Recognition of a Streptomyces magnesium chelatase domain-containing protein by a minibinder

A tyrosine on a β-strand was the landmark of the site, which also took in neighboring loops and a helical surface bearing a leucine and an arginine. The target was a magnesium chelatase domain-containing protein from Streptomyces, possibly a single domain of it. All structures and binding effects described here were computed, not measured.

Target sequence: MVRASGESTAVIHATISPGLDSFTIDGVSHERETRDRIRAAIVNGGYDWPNGHVTVTVETVTGRALDSTHDLAIACAILGAAGHYRPNALANVVFIGELGLDGRVRPVADVNEAARSAIASPWTTALIADGDLSAIDVAGIGIYGVENLHQAVLTLQTFDRANS

Starting binder sequence: PEELVERISREFGLSDNNKDLLRLAMKIFMNLGGTEEEFEKIIKKILQKAIDNAGGDVDKSIEDALFDFLIVLSMEYFIKNMMKHHQ

Predicted structure:
Amino acid sequence: MVRASGESTAVIHATISPGLDSFTIDGVSHERETRDRIRAAIVNGGYDWPNGHVTVTVETVTGRALDSTHDLAIACAILGAAGHYRPNALANVVFIGELGLDGRVRPVADVNEAARSAIASPWTTALIADGDLSAIDVAGIGIYGVENLHQAVLTLQTFDRANS
Amino acid sequence: PEELVERISREFGLSDNNKDLLRLAMKIFMNLGGTEEEFEKIIKKILQKAIDNAGGDVDKSIEDALFDFLIVLSMEYFIKNMMKHHQ
Repeated sequence: MVRASGESTAVIHATISPGLDSFTIDGVSHERETRDRIRAAIVNGGYDWPNGHVTVTVETVTGRALDSTHDLAIACAILGAAGHYRPNALANVVFIGELGLDGRVRPVADVNEAARSAIASPWTTALIADGDLSAIDVAGIGIYGVENLHQAVLTLQTFDRANS
Repeated sequence: PEELVERISREFGLSDNNKDLLRLAMKIFMNLGGTEEEFEKIIKKILQKAIDNAGGDVDKSIEDALFDFLIVLSMEYFIKNMMKHHQ
């Protein structure tokens, strides 16, 4: 389970199961475009695409996510399911960022609104685009900027080690 | 800032992964208000100690040391943001 924020707060689940390779995303308006973008970002970010059935569900209050502001969360949920870090690395983390095809993390329209709507506890940590660091002005949470998907993975691996 | 990462990486023979960890550590250290000069002094001590204490896998020893440093930096960064809220 991975939390994301953008136009709306979302909860994202990713699983990888045995079988023929496939990739499905449920809960987004433009499924094929989103699948293609996330796969490209992961592969171009330096990671092998997982073998098997990759299944992602995106749950929002409005029923379907309308934009790419959950991209970082989706990619990090898949990479967690693939074993790059344990589920405890994602505890209390909120992801706020879009992904380019090259694996770069891109800013969102209003990082402050997204971050404020996602605060769930005093232990909340937000991973955001580096490009949003100068604009973010939310107190009471950890804020970590990442330039690309690889930096996000290294940050989550740091959290994994810290929680061990 | 990238010049320092490149210089330290060459000086200590860092793998690509450890160079990426070094870059991340420097980024967080600078976000905490540290200077490049301060970072260089601290990180060279950490790297040299990791090399001196390595058994047979220097790369792994450096990786572990960089992650340990990143944990400390991340905790300090979290605490700083918490105190900003309570000011």

The 87-residue binder engaged the site with two helices. Helix 2 faced the target's Asp130, His150 and Leu154, while helix 4 ran from Arg161 past Tyr144 toward the loop around Gly140. Below, residues numbered up to 87 belong to the binder and higher numbers to the target. Each variant was made from, and compared with, the template, meaning the best design up to that point.

1. The Arg7→Lys/Asn31→Gln variant was scored, and its predicted effect was inconsequential. Position 7, in helix 1, had no steady target contact with either basic residue. At position 31, in helix 2, the longer amide only grazed Leu133, as the shorter one had. The starting design remained the template.

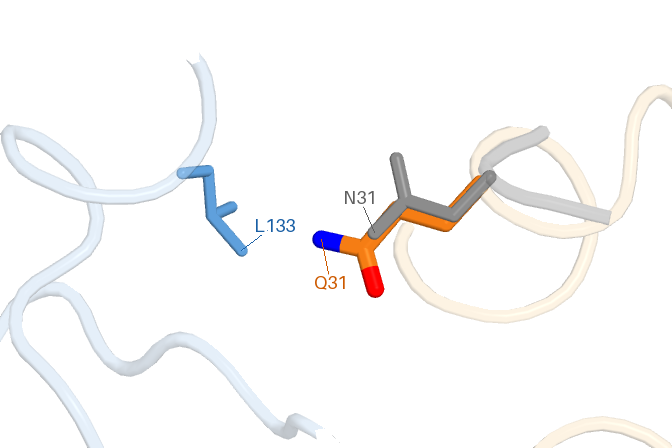
Asn31→Gln near the target's Leu133, with the old side chain in gray, the new one in orange and the target in blue. These views use one predicted model apiece and draw its polar contacts as dashes; a bond that most other predictions lack is treated as absent in the text.

2. The Ile28→Leu/Asn31→Gln/Asn81→His changes seemed to help predicted binding. Asn81, in helix 4, had made a hydrogen bond to the backbone of Ile141. Histidine kept it, added another to the Val138 backbone and lay against Gly142 and Ile143, as suits a ring that is both polar and flat. Position 28 stayed out of steady contact, Gln31 again brushed Leu133, and the unchanged Leu24 gained packing against Gln151. His81 was the likeliest contributor, although it was not tested alone. All three changes entered the template.

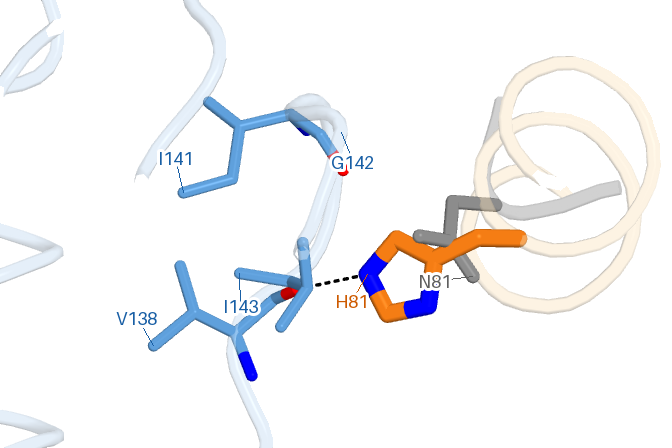
Asn81→His with the target's Val138, Ile141, Gly142 and Ile143.

3. Here Leu24→Phe/Phe67→Met/Ser74→Arg was examined. Predicted binding was greatly diminished, and no reliable binding geometry emerged. In the template, Leu24 of helix 2 rested on Gln151 and Leu154. In helix 4, Phe67 covered Gln157, Thr158 and Arg161, and Ser74 sat against Tyr144 with a backbone hydrogen bond. Added bulk at 24 or 74, or the loss of a broad ring at 67, could each have spoiled the fit.

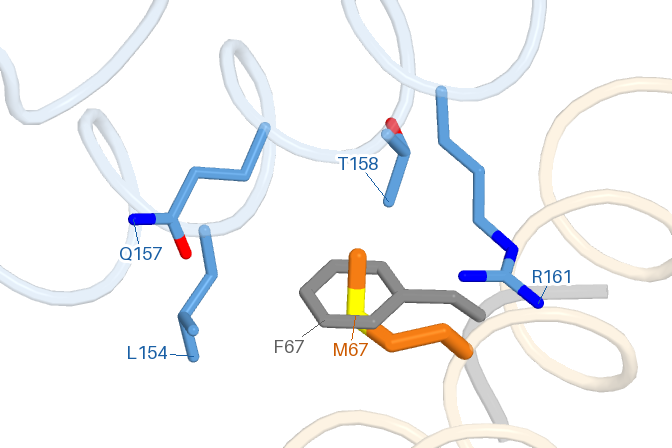
Phe67→Met with the target's Leu154, Gln157, Thr158 and Arg161.

4. For the Lys27→Tyr/Phe67→Leu/Phe78→Met variant, the computed verdict was strongly detrimental. Lys27, in helix 2, had formed a salt bridge with Asp130 and hydrogen bonds to Gln151 and the Gly145 backbone. Phe67 had lain on the target's helix and Phe78, further along helix 4, on Gly142. The variant could not be placed with confidence, so the damage could not be traced to the lost charge or to either lost ring.

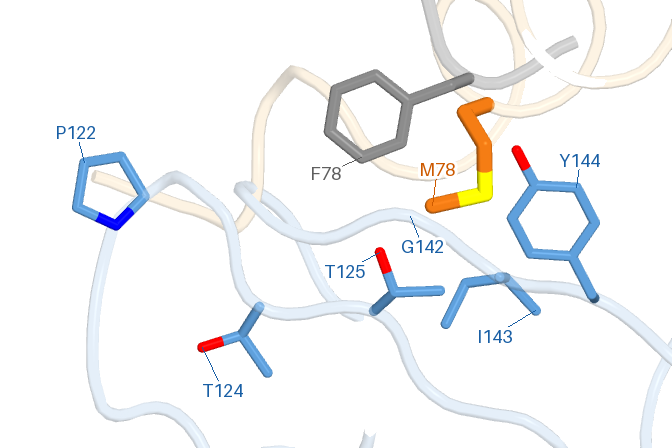
Phe78→Met, with the variant laid onto the earlier design's pose, near the target's Pro122, Thr125, Gly142 and Tyr144.

5. The Asn17→Phe/Tyr77→Val changes appeared to improve binding in the model. Asn17, in helix 2, had scarcely reached Leu154, whereas phenylalanine packed against it, joining the binder's Leu21 and Leu24 around this nonpolar side chain. In helix 4, the much smaller Val77 preserved the contact with Tyr144. Elsewhere Glu63 gained a salt bridge to Arg161, and Lys27 lost its hydrogen bond to Gln151. Fuller burial of Leu154 was a plausible cause, but the two changes were not separated. Both were carried into the template.

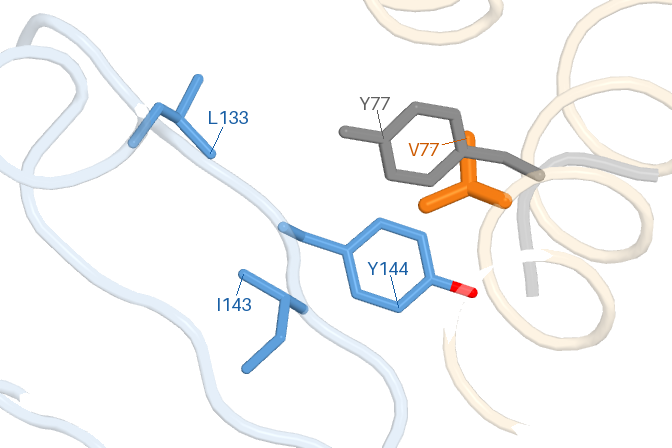
Tyr77→Val with the target's Leu133, Ile143 and Tyr144.

6. When Leu70→Gln/Met82→Gln was examined, predicted binding was diminished. Both positions lay in helix 4. Leu70 had packed against Thr158, and glutamine hydrogen-bonded to it instead. Met82 had covered Gly140 and Ile141, while Gln82 kept only the Gly140 packing and bonded to the Pro122 backbone. The new hydrogen bonds perhaps failed to repay the lost nonpolar contact and the cost of removing water from two amides.

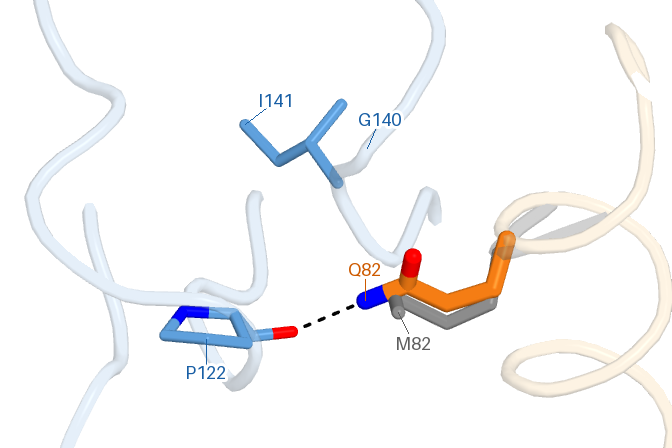
Met82→Gln with the target's Pro122, Gly140 and Ile141.

7. The Asp20→Ile/Leu70→Val variant was scored as severely detrimental to predicted binding, and it yielded no dependable complex. Asp20, in helix 2, had touched and hydrogen-bonded to His150, and isoleucine had no side-chain group able to make that bond. Valine offered less reach toward Thr158 than leucine. Both new residues were also β-branched, a shape that helices accommodate less readily. Either change might have been responsible.

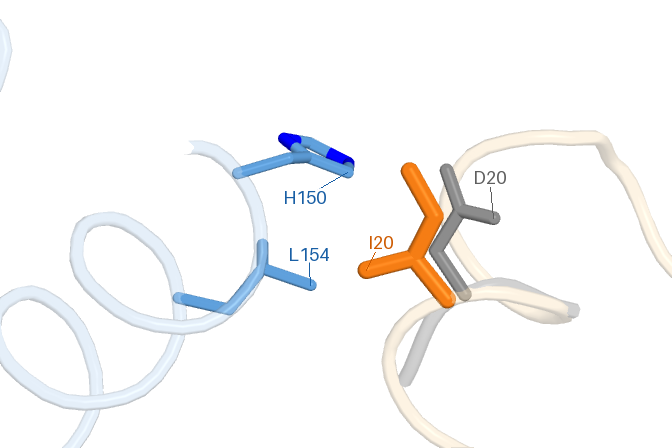
Asp20→Ile, with the variant laid onto the earlier design's pose, near the target's His150 and Leu154.

8. The Met75→Pro/His81→Asn changes seemed to hurt modelled binding badly. Met75 had only skimmed Tyr144. Proline packed against Gly142 and Tyr144, but the binder shifted, and Ser74 lost its backbone hydrogen bond to Tyr144. Val77 and Phe78 also lost their packing, although Glu76 gained a hydrogen bond to Thr125. His81, which in this template simply rested on Ile143, gave way to an asparagine with no steady contact. Because the starting design had accommodated Asn81, distortion of helix 4 by proline, which lacks a backbone NH, was the stronger suspect.

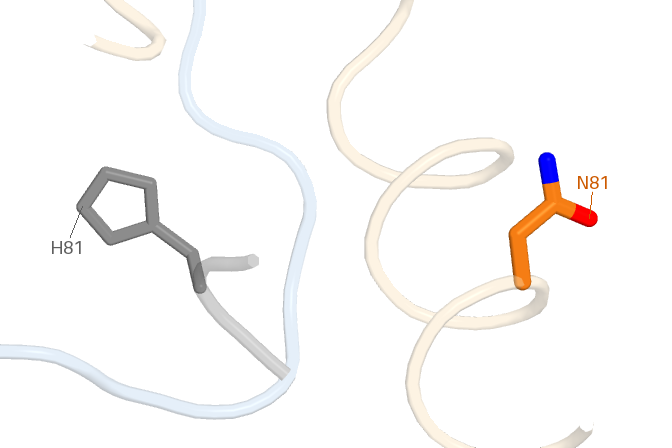
His81→Asn, with the old binder laid onto the new pose and no target residue close enough to be drawn.

9. Here Leu28→Glu/Leu70→Ile/Phe78→Tyr was examined, and predicted binding fell sharply. Position 28 still just grazed Tyr144, and Ile70 still met Thr158. Tyr78 retained the ring's packing on Trp123 and Gly142 and added a hydrogen bond to the Pro122 backbone. The binder's Lys84 lost a salt bridge to Asp137, but the contacts hardly explained so large a drop. A charge at the previously nonpolar position 28, or β-branching at 70, may have carried a hidden cost.

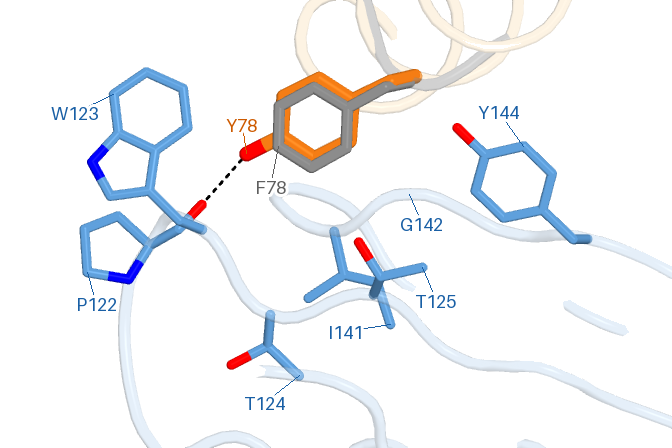
Phe78→Tyr with the target's Pro122, Trp123, Gly142 and Tyr144.

10. Scoring of the Leu70→Gln/His81→Phe variant predicted a detrimental effect. Gln70 again exchanged packing on Thr158 for a hydrogen bond. Phe81 rested on Ile143 as histidine had, and Lys27 lost its packing against Gln151. Both variants containing Gln70 had fared worse, as had those with valine or isoleucine there. This suggested a preference for leucine's shape as well as its nonpolar character, though position 70 was never changed alone.

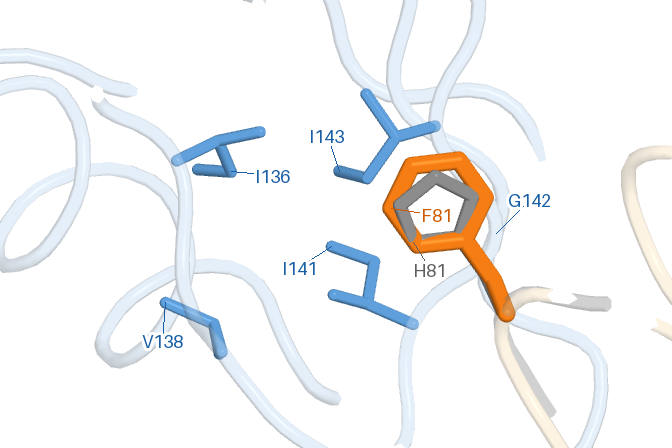
His81→Phe with the target's Ile136, Val138, Ile141, Gly142 and Ile143.

11. The Asp64→Asn/His86→Lys changes seemed to do little to predicted binding. In helix 4, the salt bridge from Asp64 to Arg161 became a neutral hydrogen bond. Position 86, in the terminal loop, had no steady contact before or after. A polar partner apparently sufficed at 64, possibly because the neighboring Glu63 still offered the arginine a negative charge. The template was kept.

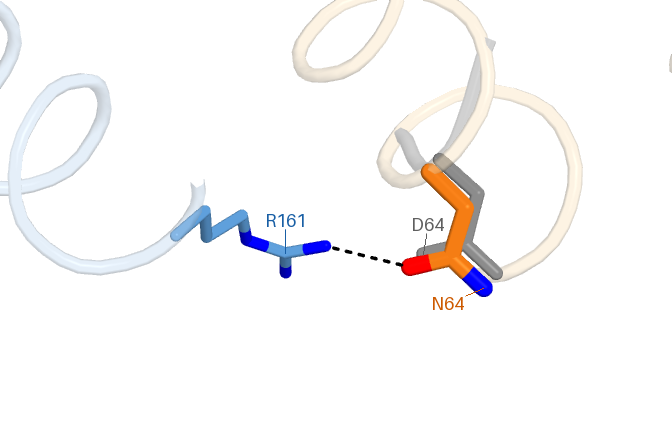
Asp64→Asn with the target's Arg161.

12. On examination of Lys27→Tyr/His85→Ile, computed binding was essentially unaffected. Tyrosine replaced the salt bridge to Asp130 with a hydrogen bond, kept the bond to the Gly145 backbone, and spread over Asp130, Gly145, Glu147 and Gln151. In the terminal loop, Ile85 gave up a faint contact with Ala139, while Lys84 gained a hydrogen bond to the Ile136 backbone. Position 27 therefore seemed to need reach and a hydrogen-bond donor more than a charge. This shifted suspicion in variant 4 toward the two lost phenylalanines, although that template had differed. Neither change was adopted.

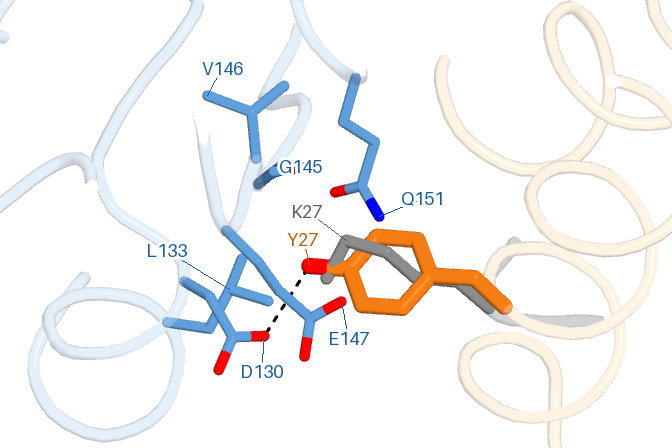
Lys27→Tyr with the target's Asp130, Gly145, Glu147 and Gln151.

13. The Arg23→Asn/Lys27→Asn/Lys60→Asp variant was scored, and the predicted verdict was detrimental. Asn27 hydrogen-bonded to Glu147 but relinquished the lysine's contacts with Asp130, Gly145 and Gln151. Asn23, in helix 2, brushed Gln151, where arginine had made no steady contact. Asp60, in helix 4, removed a positive charge from near Arg161 without forming a salt bridge. Any relief of repulsion was probably outweighed by the short reach of Asn27.

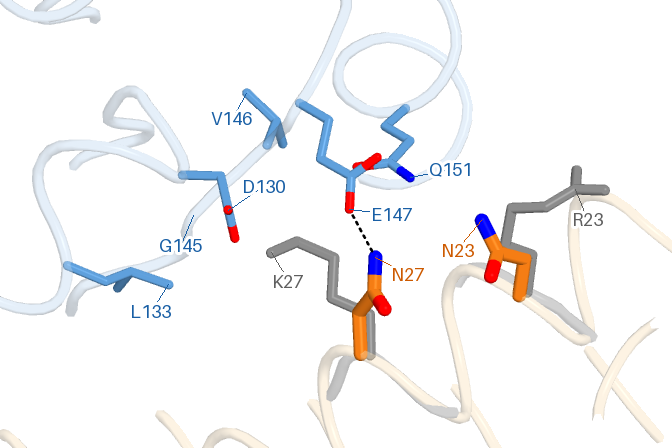
Lys27→Asn and Arg23→Asn near the target's Asp130, Gly145, Glu147 and Gln151.

14. The Arg23→Lys/Gln31→Pro changes appeared to leave predicted binding much as it was. Neither basic residue at 23 held a target contact. Gln31, which in this template hydrogen-bonded to the Ile143 backbone, gave way to a proline with no steady partner. That bond was apparently dispensable, and proline was better tolerated at this peripheral position than it seemed to be in helix 4. The template stood.

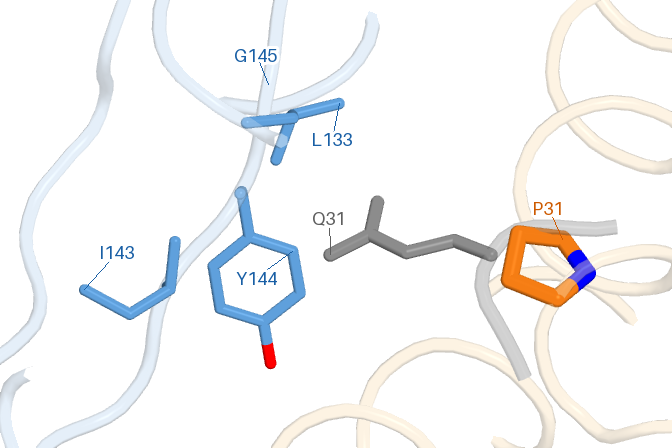
Gln31→Pro with the target's Leu133, Ile143, Tyr144 and Gly145.

15. Here Asp20→Glu/Glu63→His/Phe78→Met was examined. Predicted binding was drastically reduced, with no trustworthy placement on the target. The changes lengthened the partner of His150, removed an acid that had paired with Arg161, and took away the ring lying on Trp123 and Gly142. Met78 had now appeared in two such variants, consistent with a flat ring suiting the backbone exposed at a glycine, but the accompanying changes prevented firm attribution.

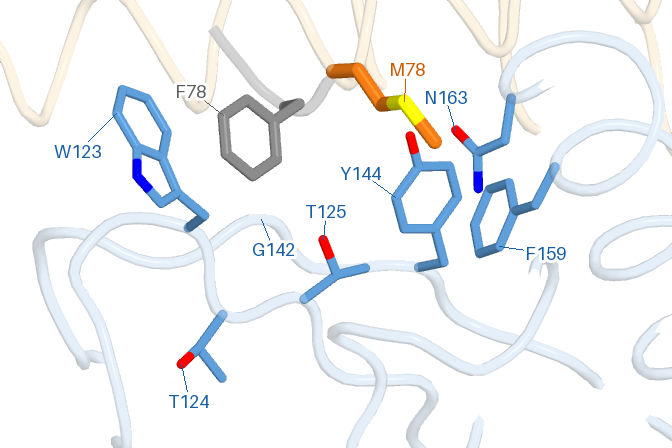
Phe78→Met with the target's Trp123, Thr125, Gly142 and Tyr144.

16. The Glu63→Lys/His81→Leu variant was judged detrimental to computed binding. Lys63 turned a salt bridge with Arg161 into a meeting of like charges, although Lys60 no longer lay close to that arginine. Leu81 packed against Gly142 as well as Ile143, and Phe78 gained contact with Ile141, but Lys84 lost its salt bridge to Asp137. The extra packing presumably could not offset the poorer electrostatics.

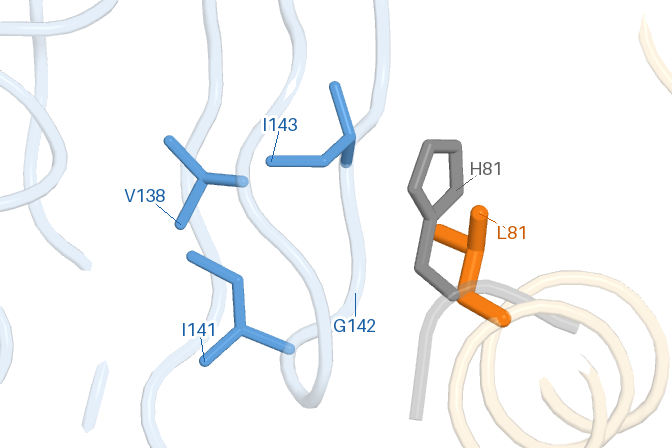
His81→Leu with the target's Val138, Ile141, Gly142 and Ile143.

The best design overall was variant 5, which carried Asn17→Phe/Ile28→Leu/Asn31→Gln/Tyr77→Val/Asn81→His relative to the start. It was predicted to bind better than the starting design, and its interface was modelled with confidence.

Final binder sequence: PEELVERISREFGLSDFNKDLLRLAMKLFMQLGGTEEEFEKIIKKILQKAIDNAGGDVDKSIEDALFDFLIVLSMEVFIKHMMKHHQ

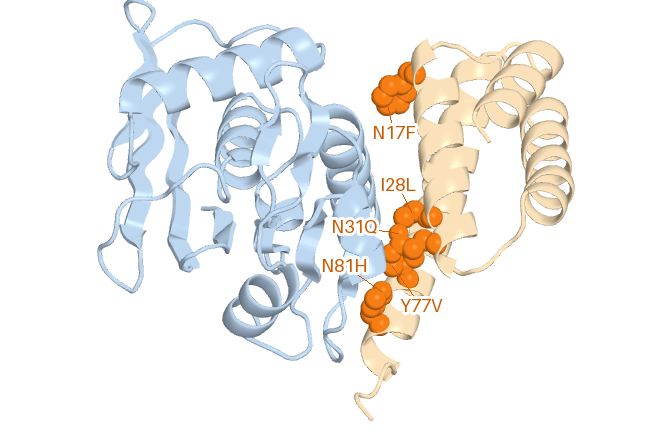
The whole final complex, with the target in pale blue, the binder in pale orange and the side chains that differ from the start as orange spheres.

Although every variant combined changes, the predictions favored a recognizable pattern. On the target's helical surface, they favored nonpolar cover for Leu154 from Phe17, Leu21 and Leu24, leucine at 70 against Thr158, and Phe67 and Ile71 beside Arg161. Along the strand and loop, they favored a small residue at 74 and a nonpolar one at 77 against Tyr144, phenylalanine at 78 over Trp123 and Gly142, histidine at 81 on Ile143, and methionine at 82 on Gly140 and Ile141. The preferred polar partners were aspartate at 20 for His150, a long donor such as lysine or tyrosine at 27 for Asp130 and Gly145, and an acid at 63 with aspartate or asparagine at 64 for Arg161. They disfavored variants with proline inside helix 4, glutamine or β-branched residues at 70, a short side chain at 27, a positive charge at 63, or replacement of the phenylalanine at 67 or 78.